The target was a CARD domain-containing protein from Aplocheiloidei.

Target sequence: MSVFLLYFKPATFVDDKRAELIQRTSQIMAIVEELGKRVHPEAYSTIKAKKVPQEKMRQIYETTLRSGESAKAAFYDALKKHEPDLMEDLGMTGCF

Starting minibinder sequence: SRAREIRREIARLELEYDRLTLQMAQVVADFRREMAALGDSPEGQREKARVRARDMARYRHLGRQEMRVADQIRALLRELARLQ

Co-folded model of the target and the binder:
Amino acid sequence: MSVFLLYFKPATFVDDKRAELIQRTSQIMAIVEELGKRVHPEAYSTIKAKKVPQEKMRQIYETTLRSGESAKAAFYDALKKHEPDLMEDLGMTGCF
Amino acid sequence: SRAREIRREIARLELEYDRLTLQMAQVVADFRREMAALGDSPEGQREKARVRARDMARYRHLGRQEMRVADQIRALLRELARLQ
């Protein structure tokens, strides 16, 4: 399957870059707000209560993103909006 | 029909996506060839730094175009799904 299919699969990117996104995403609550109703109230409370950004990100992956590819696509779009430089950098990993 | 028009546009955009992917691979290959040709003198090190910055910028530019094409395809796929 071509590289083209990889980039049309936001879920694949979000899954493949999980470690980097957990370590490097800073605009987490803005992303959670962008996700809106996809974040259940219980998950929102848990995410907000975590003190460490990496734990907030783990909770997003373990709750909201478990619902499937649609949630991962929304998360990808939120990441592009709130973390454009990070997303660009992750696309360049290993090339230069 | 509308669906047929959308599928044609998706096919066109898929070709553009592949073209951009090839161009980005070519930027990386050219970068590696040029780096291999440069020496380790102070002048060579300055040239290596310049080439790296230039080629990263070229890659970023193409990557942004590729992302825009992918966004267009995803939007059209969503529209196609609504017609079905």
């Amino acid at each position: 399957m071509s590289v083209f299919l990889l980039y049309f699969k936001p879920a694949t990117f979000v899954d493949d870059k999980r470690a980097e996104l957990i370590q490097r995403t800073s605009q987490i609550m803005a992303i959670v707000e962008e996700l809106g109703k996809r974040v259940h109230p219980e998950a929102y409370s848990t995410i907000k209560a975590k003190k460490v950004p990496q734990e907030k990100m783990r909770q997003i992956y373990e709750t909201t993103l478990r619902s499937g590819e649609s949630a991962k696509a929304a998360f990808y779009d939120a990441l592009k909006k709130h973390e454009p430089d990070l997303m660009e950098d992750l696309g360049m990993t290993g090339c230069f | 029909s509308r669906a047929r028009e959308i599928r044609r546009e998706i096919a066109r955009l898929e070709l553009e996506y592949d073209r951009l992917t090839l161009q980005m691979a070519q930027v990386v290959a050219d970068f590696r060839r040029e780096m291999a040709a440069l020496g380790d003198s102070p002048e060579g090190q300055r040239e290596k730094a310049r080439v790296r910055a230039r080629d990263m910028a070229r890659y970023r530019h193409l990557g942004r175009q590729e992302m825009r094409v992918a966004d267009q395809i995803r939007a059209l796929l969503r529209e196609l799904a609504r017609l079905q």

All structures and binding effects described here were predicted by computation, and none was measured.

Round 1 introduced M56K+Y59E into the binder's second helix. Met56 had rested against the target's Met92 and Phe96, and Tyr59 against both of these and Cys95. Predicted binding was reduced, and the starting design remained the current lead. The variant could not be placed reliably on the target, possibly because two charged side chains now faced a nonpolar patch.

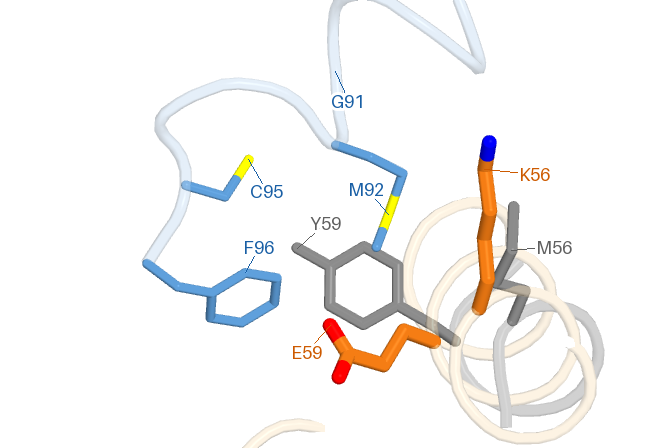
M56K+Y59E beside the target's Gly91, Met92, Cys95 and Phe96, with old side chains in gray, new ones in orange and target residues in blue. The close-ups each come from a single predicted structure, whose polar contacts are dashed; the text goes by what most predictions agree on, which may be fewer bonds.

Round 2 tested G63Y, at a second-helix glycine with no lasting contact to the target. The modelled interaction got stronger, and the variant became the current lead. Tyr63 lay against the target's Lys80 and Glu88, and its ring probably filled space that glycine had left empty. The binder also repositioned, losing the salt bridge from its Asp71 to Lys80 but relieving the like-charge approach of its Arg74 to that lysine.

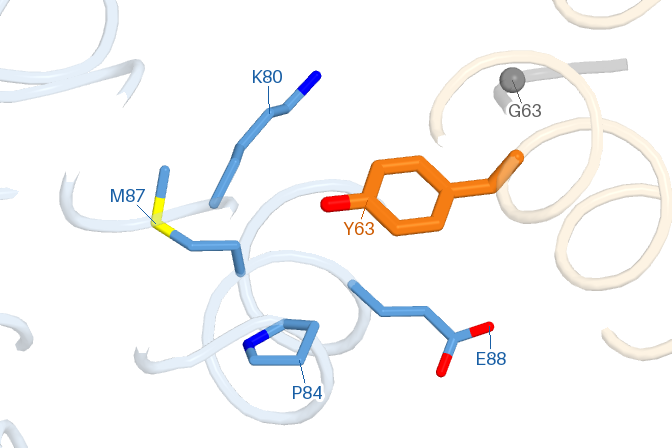
G63Y with the target's Lys80, Pro84, Met87 and Glu88.

In round 3, A49E replaced a second-helix alanine that did not engage the target. Predicted binding was essentially unchanged, so the replacement was not kept. Although the binder's placement moved, Glu49 found no partner either, which suggested that the position lay outside the interface.

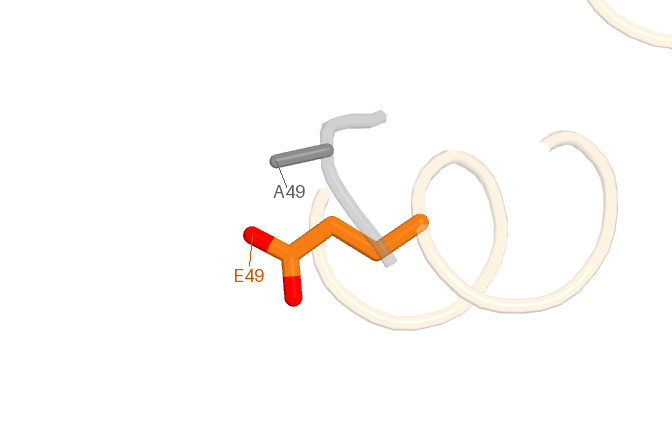
A49E, with no target residue near enough to be drawn.

Round 4 combined V28L+R74M. Val28, in the first helix, had touched the target's Cys95 and Phe96, whereas Arg74, in the second, no longer had a consistent partner. Predicted binding improved, and both replacements entered the current lead. Leu28 kept the valine's partners, and Met74 met the target's Phe4 and Phe8. As the binder resettled, its Tyr17 reached Phe4 and its Asp18 hydrogen-bonded to the backbone of Val3, while its Val27, Met56 and Tyr63 lost touch with Phe96, Met92 and Lys80, respectively. A better hold on the target's nonpolar N-terminal segment was a plausible cause, but neither replacement was tested alone.

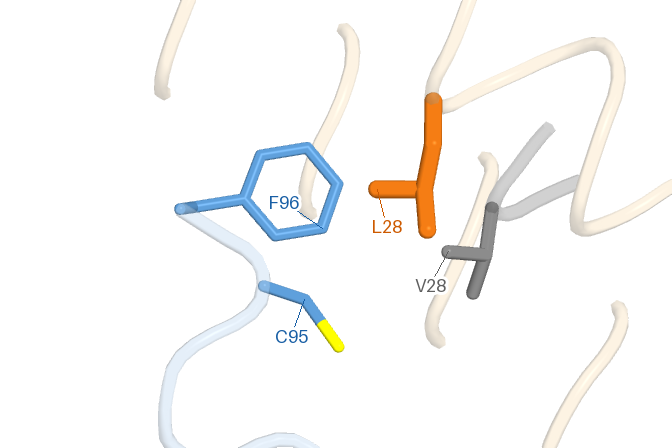
V28L next to the target's Cys95 and Phe96.

The replacement in round 5 was E14I, at a first-helix glutamate that had contacted the target's Ser2. It strengthened the modelled interaction and was carried forward. Ile14 nestled against the target's Phe4 and Leu5, and the binder's Asp18 gained hydrogen bonds to Ser2 and the backbone of Phe4, although Met74 lost contact with Phe4. A branched hydrocarbon probably suited these greasy neighbors better than a carboxylate did.

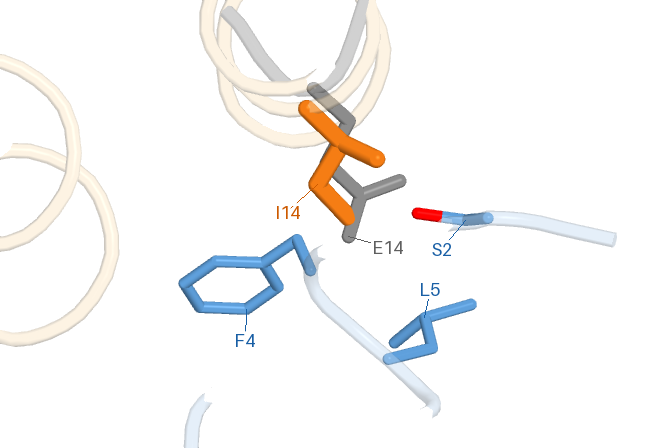
E14I with the target's Ser2, Phe4 and Leu5.

Round 6 examined M56K alone, with Met56 now touching only the target's Phe96. Predicted binding stayed about level, and the current lead was retained. Lys56 lay along the target's Met92 and Phe96, its hydrocarbon stem presumably standing in for methionine. This tolerance pointed to Y59E as the likelier problem in round 1, though the surrounding design had since changed.

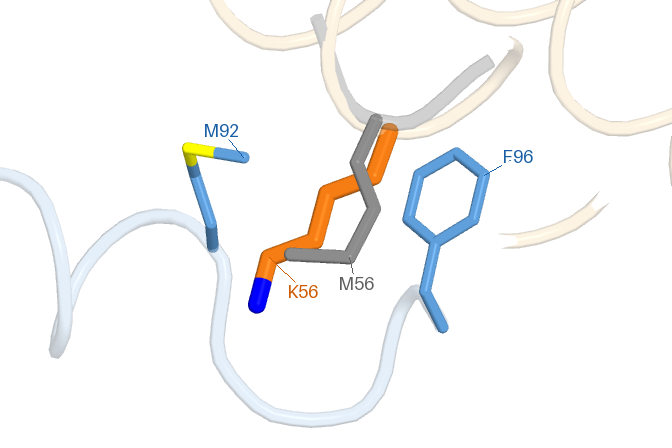
M56K beside the target's Met92 and Phe96.

Round 7 paired R58Q+L77M, at second-helix positions that had made no persistent contact with the target. The modelled interaction was about as strong as before, and neither replacement was adopted. Gln58 stayed clear of the target and Met77 only grazed its Phe4, consistent with a largely unaltered interface.

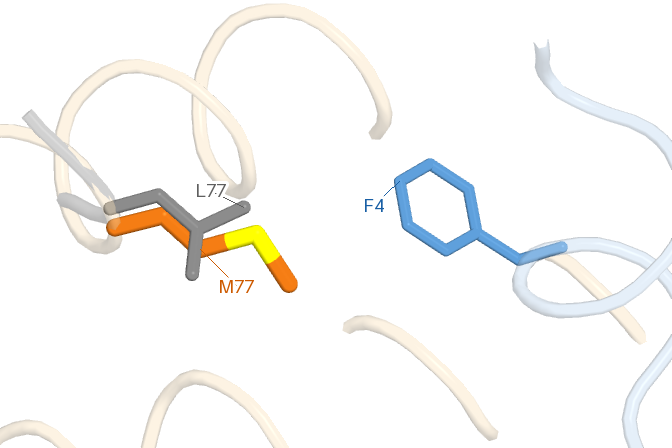
L77M near the target's Phe4.

In round 8, A70P replaced a second-helix alanine that sat against the target's Phe8. Predicted binding fell sharply, and the variant was discarded. Pro70 did not maintain that contact, the binder moved, and its Ile14 and Tyr17 came away from the target's Phe4, with Ile14 also leaving Leu5. Proline lacks the amide hydrogen needed for helical hydrogen bonding, so it probably distorted the helix and disturbed the neighboring contacts.

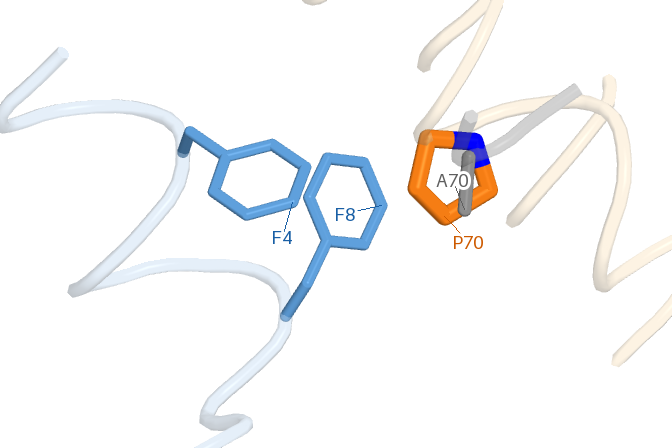
A70P with the target's Phe4 and Phe8.

Round 9 tested Y59I, where the binder's tyrosine had spanned the target's Met92, Cys95 and Phe96. The modelled interaction got weaker, leaving the current lead in place. Ile59 reached only Phe96, and the binder's Phe31 lost that same residue, while its Met67 picked up Phe8. Together with round 1, this suggested that the patch needed the reach of a broad ring, and that nonpolar character alone was insufficient.

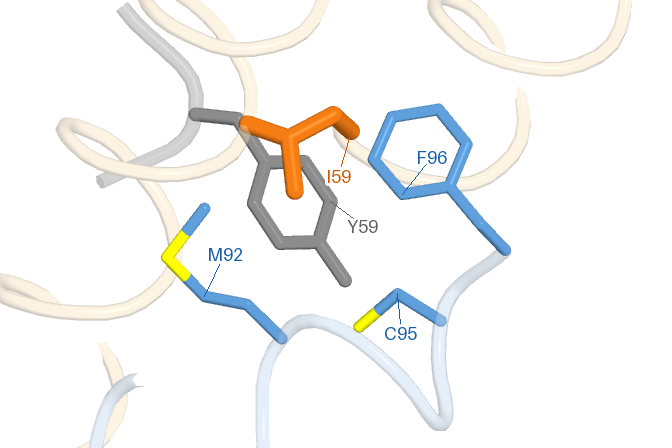
Y59I facing the target's Met92, Cys95 and Phe96.

Round 10 introduced F31G+M67Q. Phe31, in the first helix, had leaned on the target's Phe96, and Met67, in the second, had only brushed Tyr76 and Lys80. There was no appreciable change in predicted binding, and the pair was not kept. Gly31 lost the aromatic contact, while Gln67 formed a hydrogen bond to the target's Lys80. The gain may have offset the loss, or both may have mattered little.

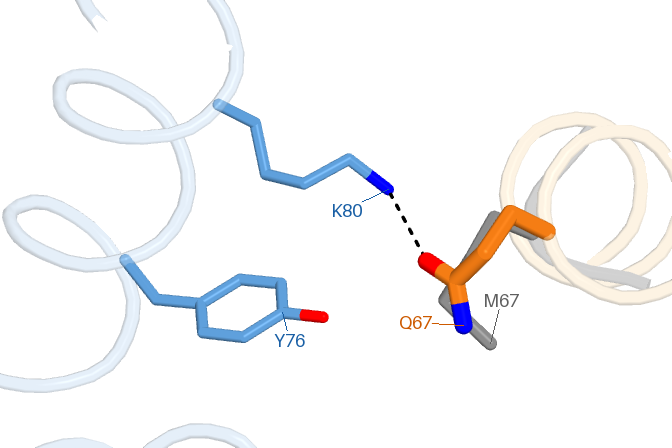
M67Q with the target's Tyr76 and Lys80.

In round 11, L28I+M56A altered two binder residues that touched the target's Phe96, with Leu28 also touching Cys95. Predicted binding was greatly reduced, and the current lead stood. Ile28 retained only Cys95, whereas Ala56 still contacted Phe96, as the binder's Val27 and Arg52 now did too. Isoleucine's different branching and alanine's small size may have loosened the fit around the target's C-terminus, but their effects could not be separated.

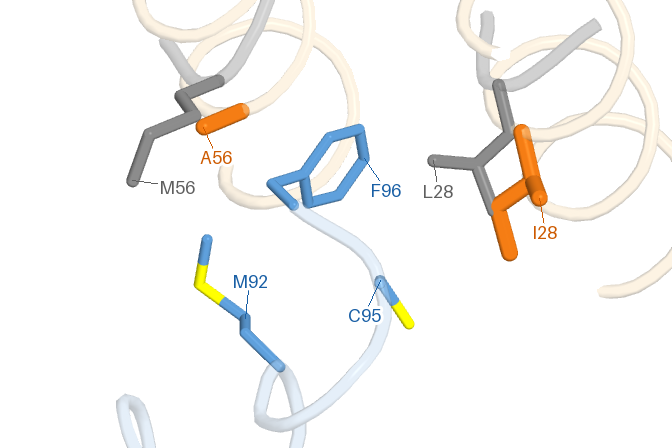
L28I+M56A around the target's Met92, Cys95 and Phe96.

Round 12 combined L28K+A70S, replacing the binder's contacts with the target's Cys95 and Phe96 (Leu28) and with Phe8 (Ala70). The modelled interaction became much weaker, and both replacements were dropped. No dependable bound arrangement emerged. A charge beside one nonpolar patch and a hydroxyl beside the other could each have been costly, and serine also favors helices less than alanine does.

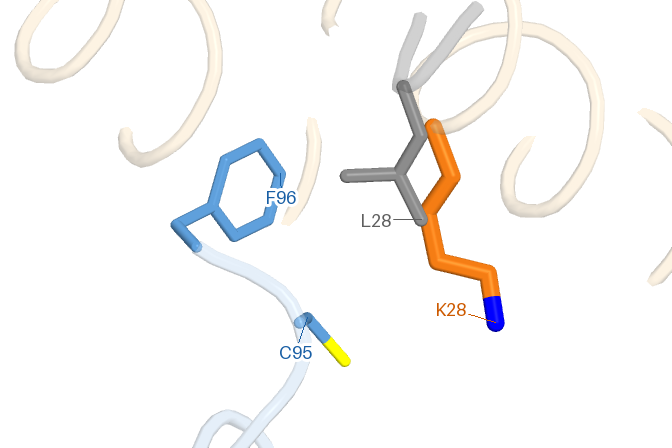
L28K beside the target's Cys95 and Phe96.

Round 13 tested V69A+L77M, at second-helix residues that had no regular partner on the target. Predicted binding was improved, and this variant became the current lead. Ala69 remained out of contact, and Met77 only skimmed the target's Phe4, so the contacts did not explain the gain. Since L77M had also been part of the neutral pair in round 7, alanine's preference for helices may have helped, but V69A was never tested alone.

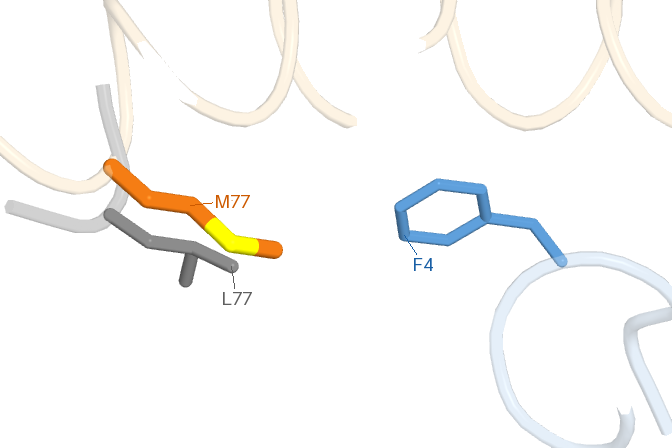
L77M close to the target's Phe4.

In round 14, I14E restored the original glutamate where the binder's isoleucine had lain against the target's Phe4 and Leu5. The modelled interaction weakened, so Ile14 was retained. Glu14 returned to the target's Ser2, and the binder's Asp18 lost its hydrogen bond to that serine. New contacts from the binder's Ala70 and Met74 to Phe4 evidently did not compensate. The result mirrored round 5 and supported a nonpolar side chain here.

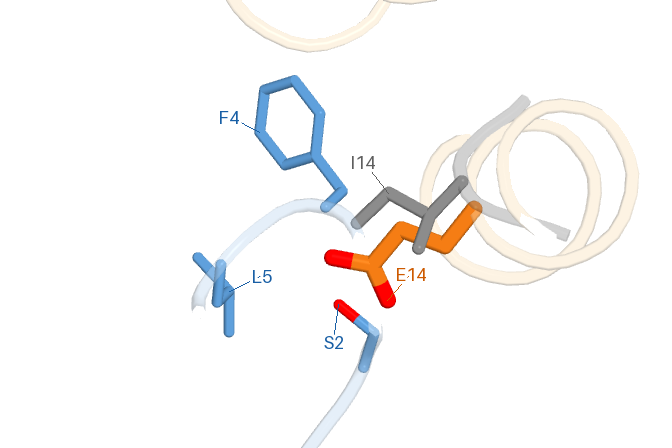
I14E with the target's Ser2, Phe4 and Leu5.

Round 15 made the replacement R78I, at a second-helix arginine that formed a salt bridge with the target's Asp77. A large drop in predicted binding followed, and the arginine was kept. Ile78 did not engage the target. Being shorter and uncharged, it could not pair with the aspartate, and the loss of that pairing was the likely cause.

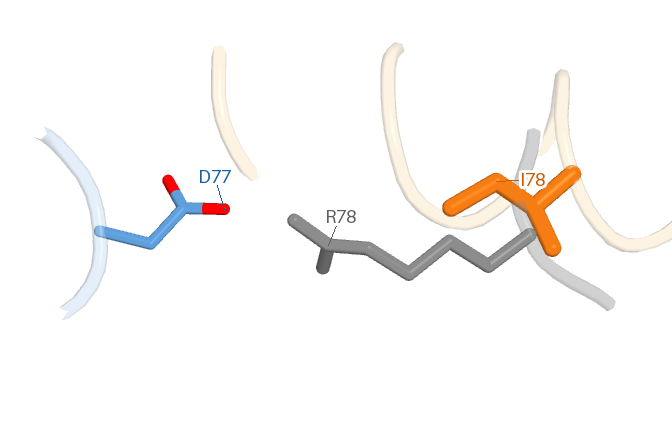
R78I opposite the target's Asp77.

Round 16 tested Y63L, where the binder's tyrosine by then covered the target's Glu88, Gly91 and Met92. The modelled interaction got far weaker, and the current lead was unchanged. Leu63 kept Glu88 and Gly91 but missed Met92, and the design suffered even though the binder's Met56 reached Met92 and its Met67 settled against Lys80 and Met87. Tyrosine had now outperformed both glycine and leucine, probably because a large, flat ring fitted the helix surface exposed around the target's Gly91.

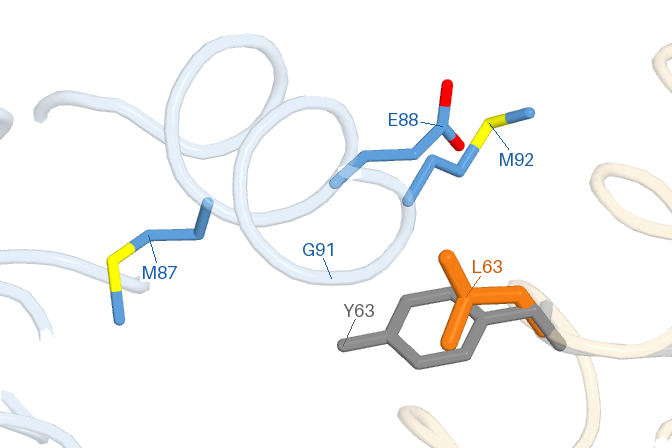
Y63L with the target's Met87, Glu88, Gly91 and Met92.

In round 17, Y17K+F31W changed two aromatic residues of the first helix. Tyr17 had contacted the target's Val3 and Phe4, and Phe31 its Phe96. Predicted binding was markedly reduced, and the pair was rejected. Trp31 still met Phe96, but Lys17 made only a glancing contact with the target's Tyr7, and the binder's Asp18 lost its hydrogen bonds to Ser2 and the Val3 backbone. These losses made Y17K the more likely cause, although a penalty from the bulkier tryptophan could not be excluded.

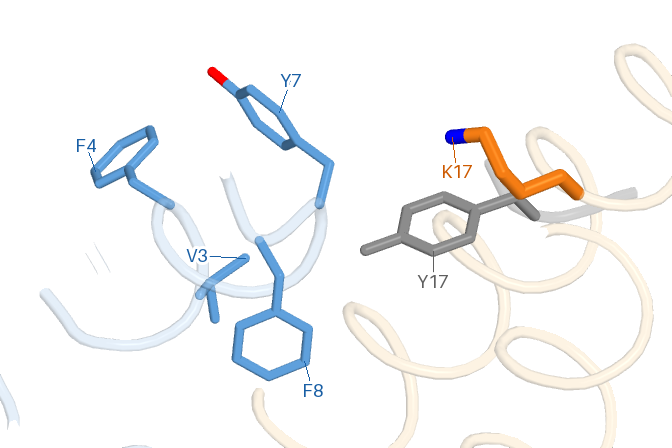
Y17K near the target's Val3, Phe4, Tyr7 and Phe8.

Round 18 combined R64I+M74Y in the second helix. Arg64 had formed a salt bridge with the target's Glu88, and Met74 had rested on Phe8. The modelled interaction was much weaker, and neither replacement was kept. Ile64 touched Glu88 without pairing with its charge, and the binder's Tyr63 lost Met92, which Met56 now contacted. Tyr74 spread across the target's Phe4, Phe8 and Pro10 and hydrogen-bonded to the Phe8 backbone. The lost salt bridge may have outweighed these additions, or the larger ring may itself have strained the fit.

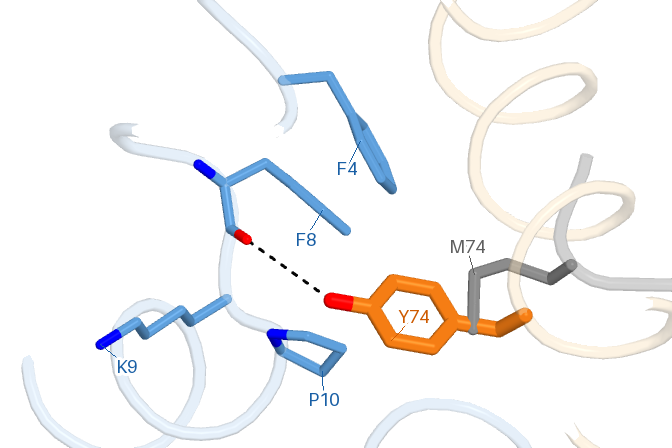
M74Y with the target's Phe4, Phe8, Lys9 and Pro10.

The best design overall came from round 13 and carried E14I+V28L+G63Y+V69A+R74M+L77M. Its predicted binding was greatly improved over that of the starting design, and its interface was modelled with confidence.

Final minibinder sequence: SRAREIRREIARLILEYDRLTLQMAQVLADFRREMAALGDSPEGQREKARVRARDMARYRHLYRQEMRAADQIMALMRELARLQ

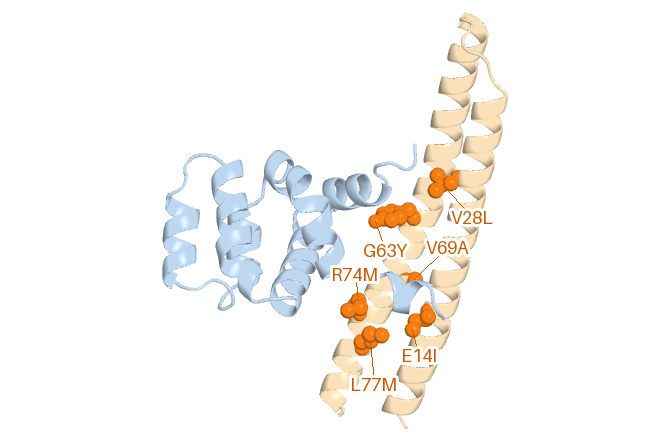
The final complex, with the target in pale blue, the binder in pale orange and the side chains that differ from the start as orange spheres.

Overall, the predictions favored a binder that covered nonpolar patches at both ends of the target's sequence and paired with the charges between them. At the N-terminal patch, they favored a hydrophobic Ile14 against the target's Phe4 and Leu5, and a small, helix-compatible Ala70 against Phe8. The better designs also had an aromatic Tyr17 on Val3 and Phe4, Met74 on Phe8, and Asp18 hydrogen-bonding to Ser2 and the nearby backbone, although these were not tested individually. Toward the target's C-terminus, the predictions favored large rings, with the binder's Tyr59 over Met92, Cys95 and Phe96 and its Tyr63 over Glu88, Gly91 and Met92. On evidence from paired replacements only, Leu28 suited Cys95 and Phe96.

Among the charged contacts, the binder's Arg78 opposite the target's Asp77 had the clearest support, and salt bridges from Arg60 and Arg64 to Glu88 and from Asp71 to Lys80 accompanied it in the final model. Binder position 49 tolerated glutamate, and position 56 tolerated lysine. The predictions disfavored glutamate at 14, proline at 70, smaller aliphatic side chains in place of Tyr59 or Tyr63, and loss of the arginine at 78. Pairs that put a charge at 17, 28 or 59, or removed the one at 64, also fared poorly.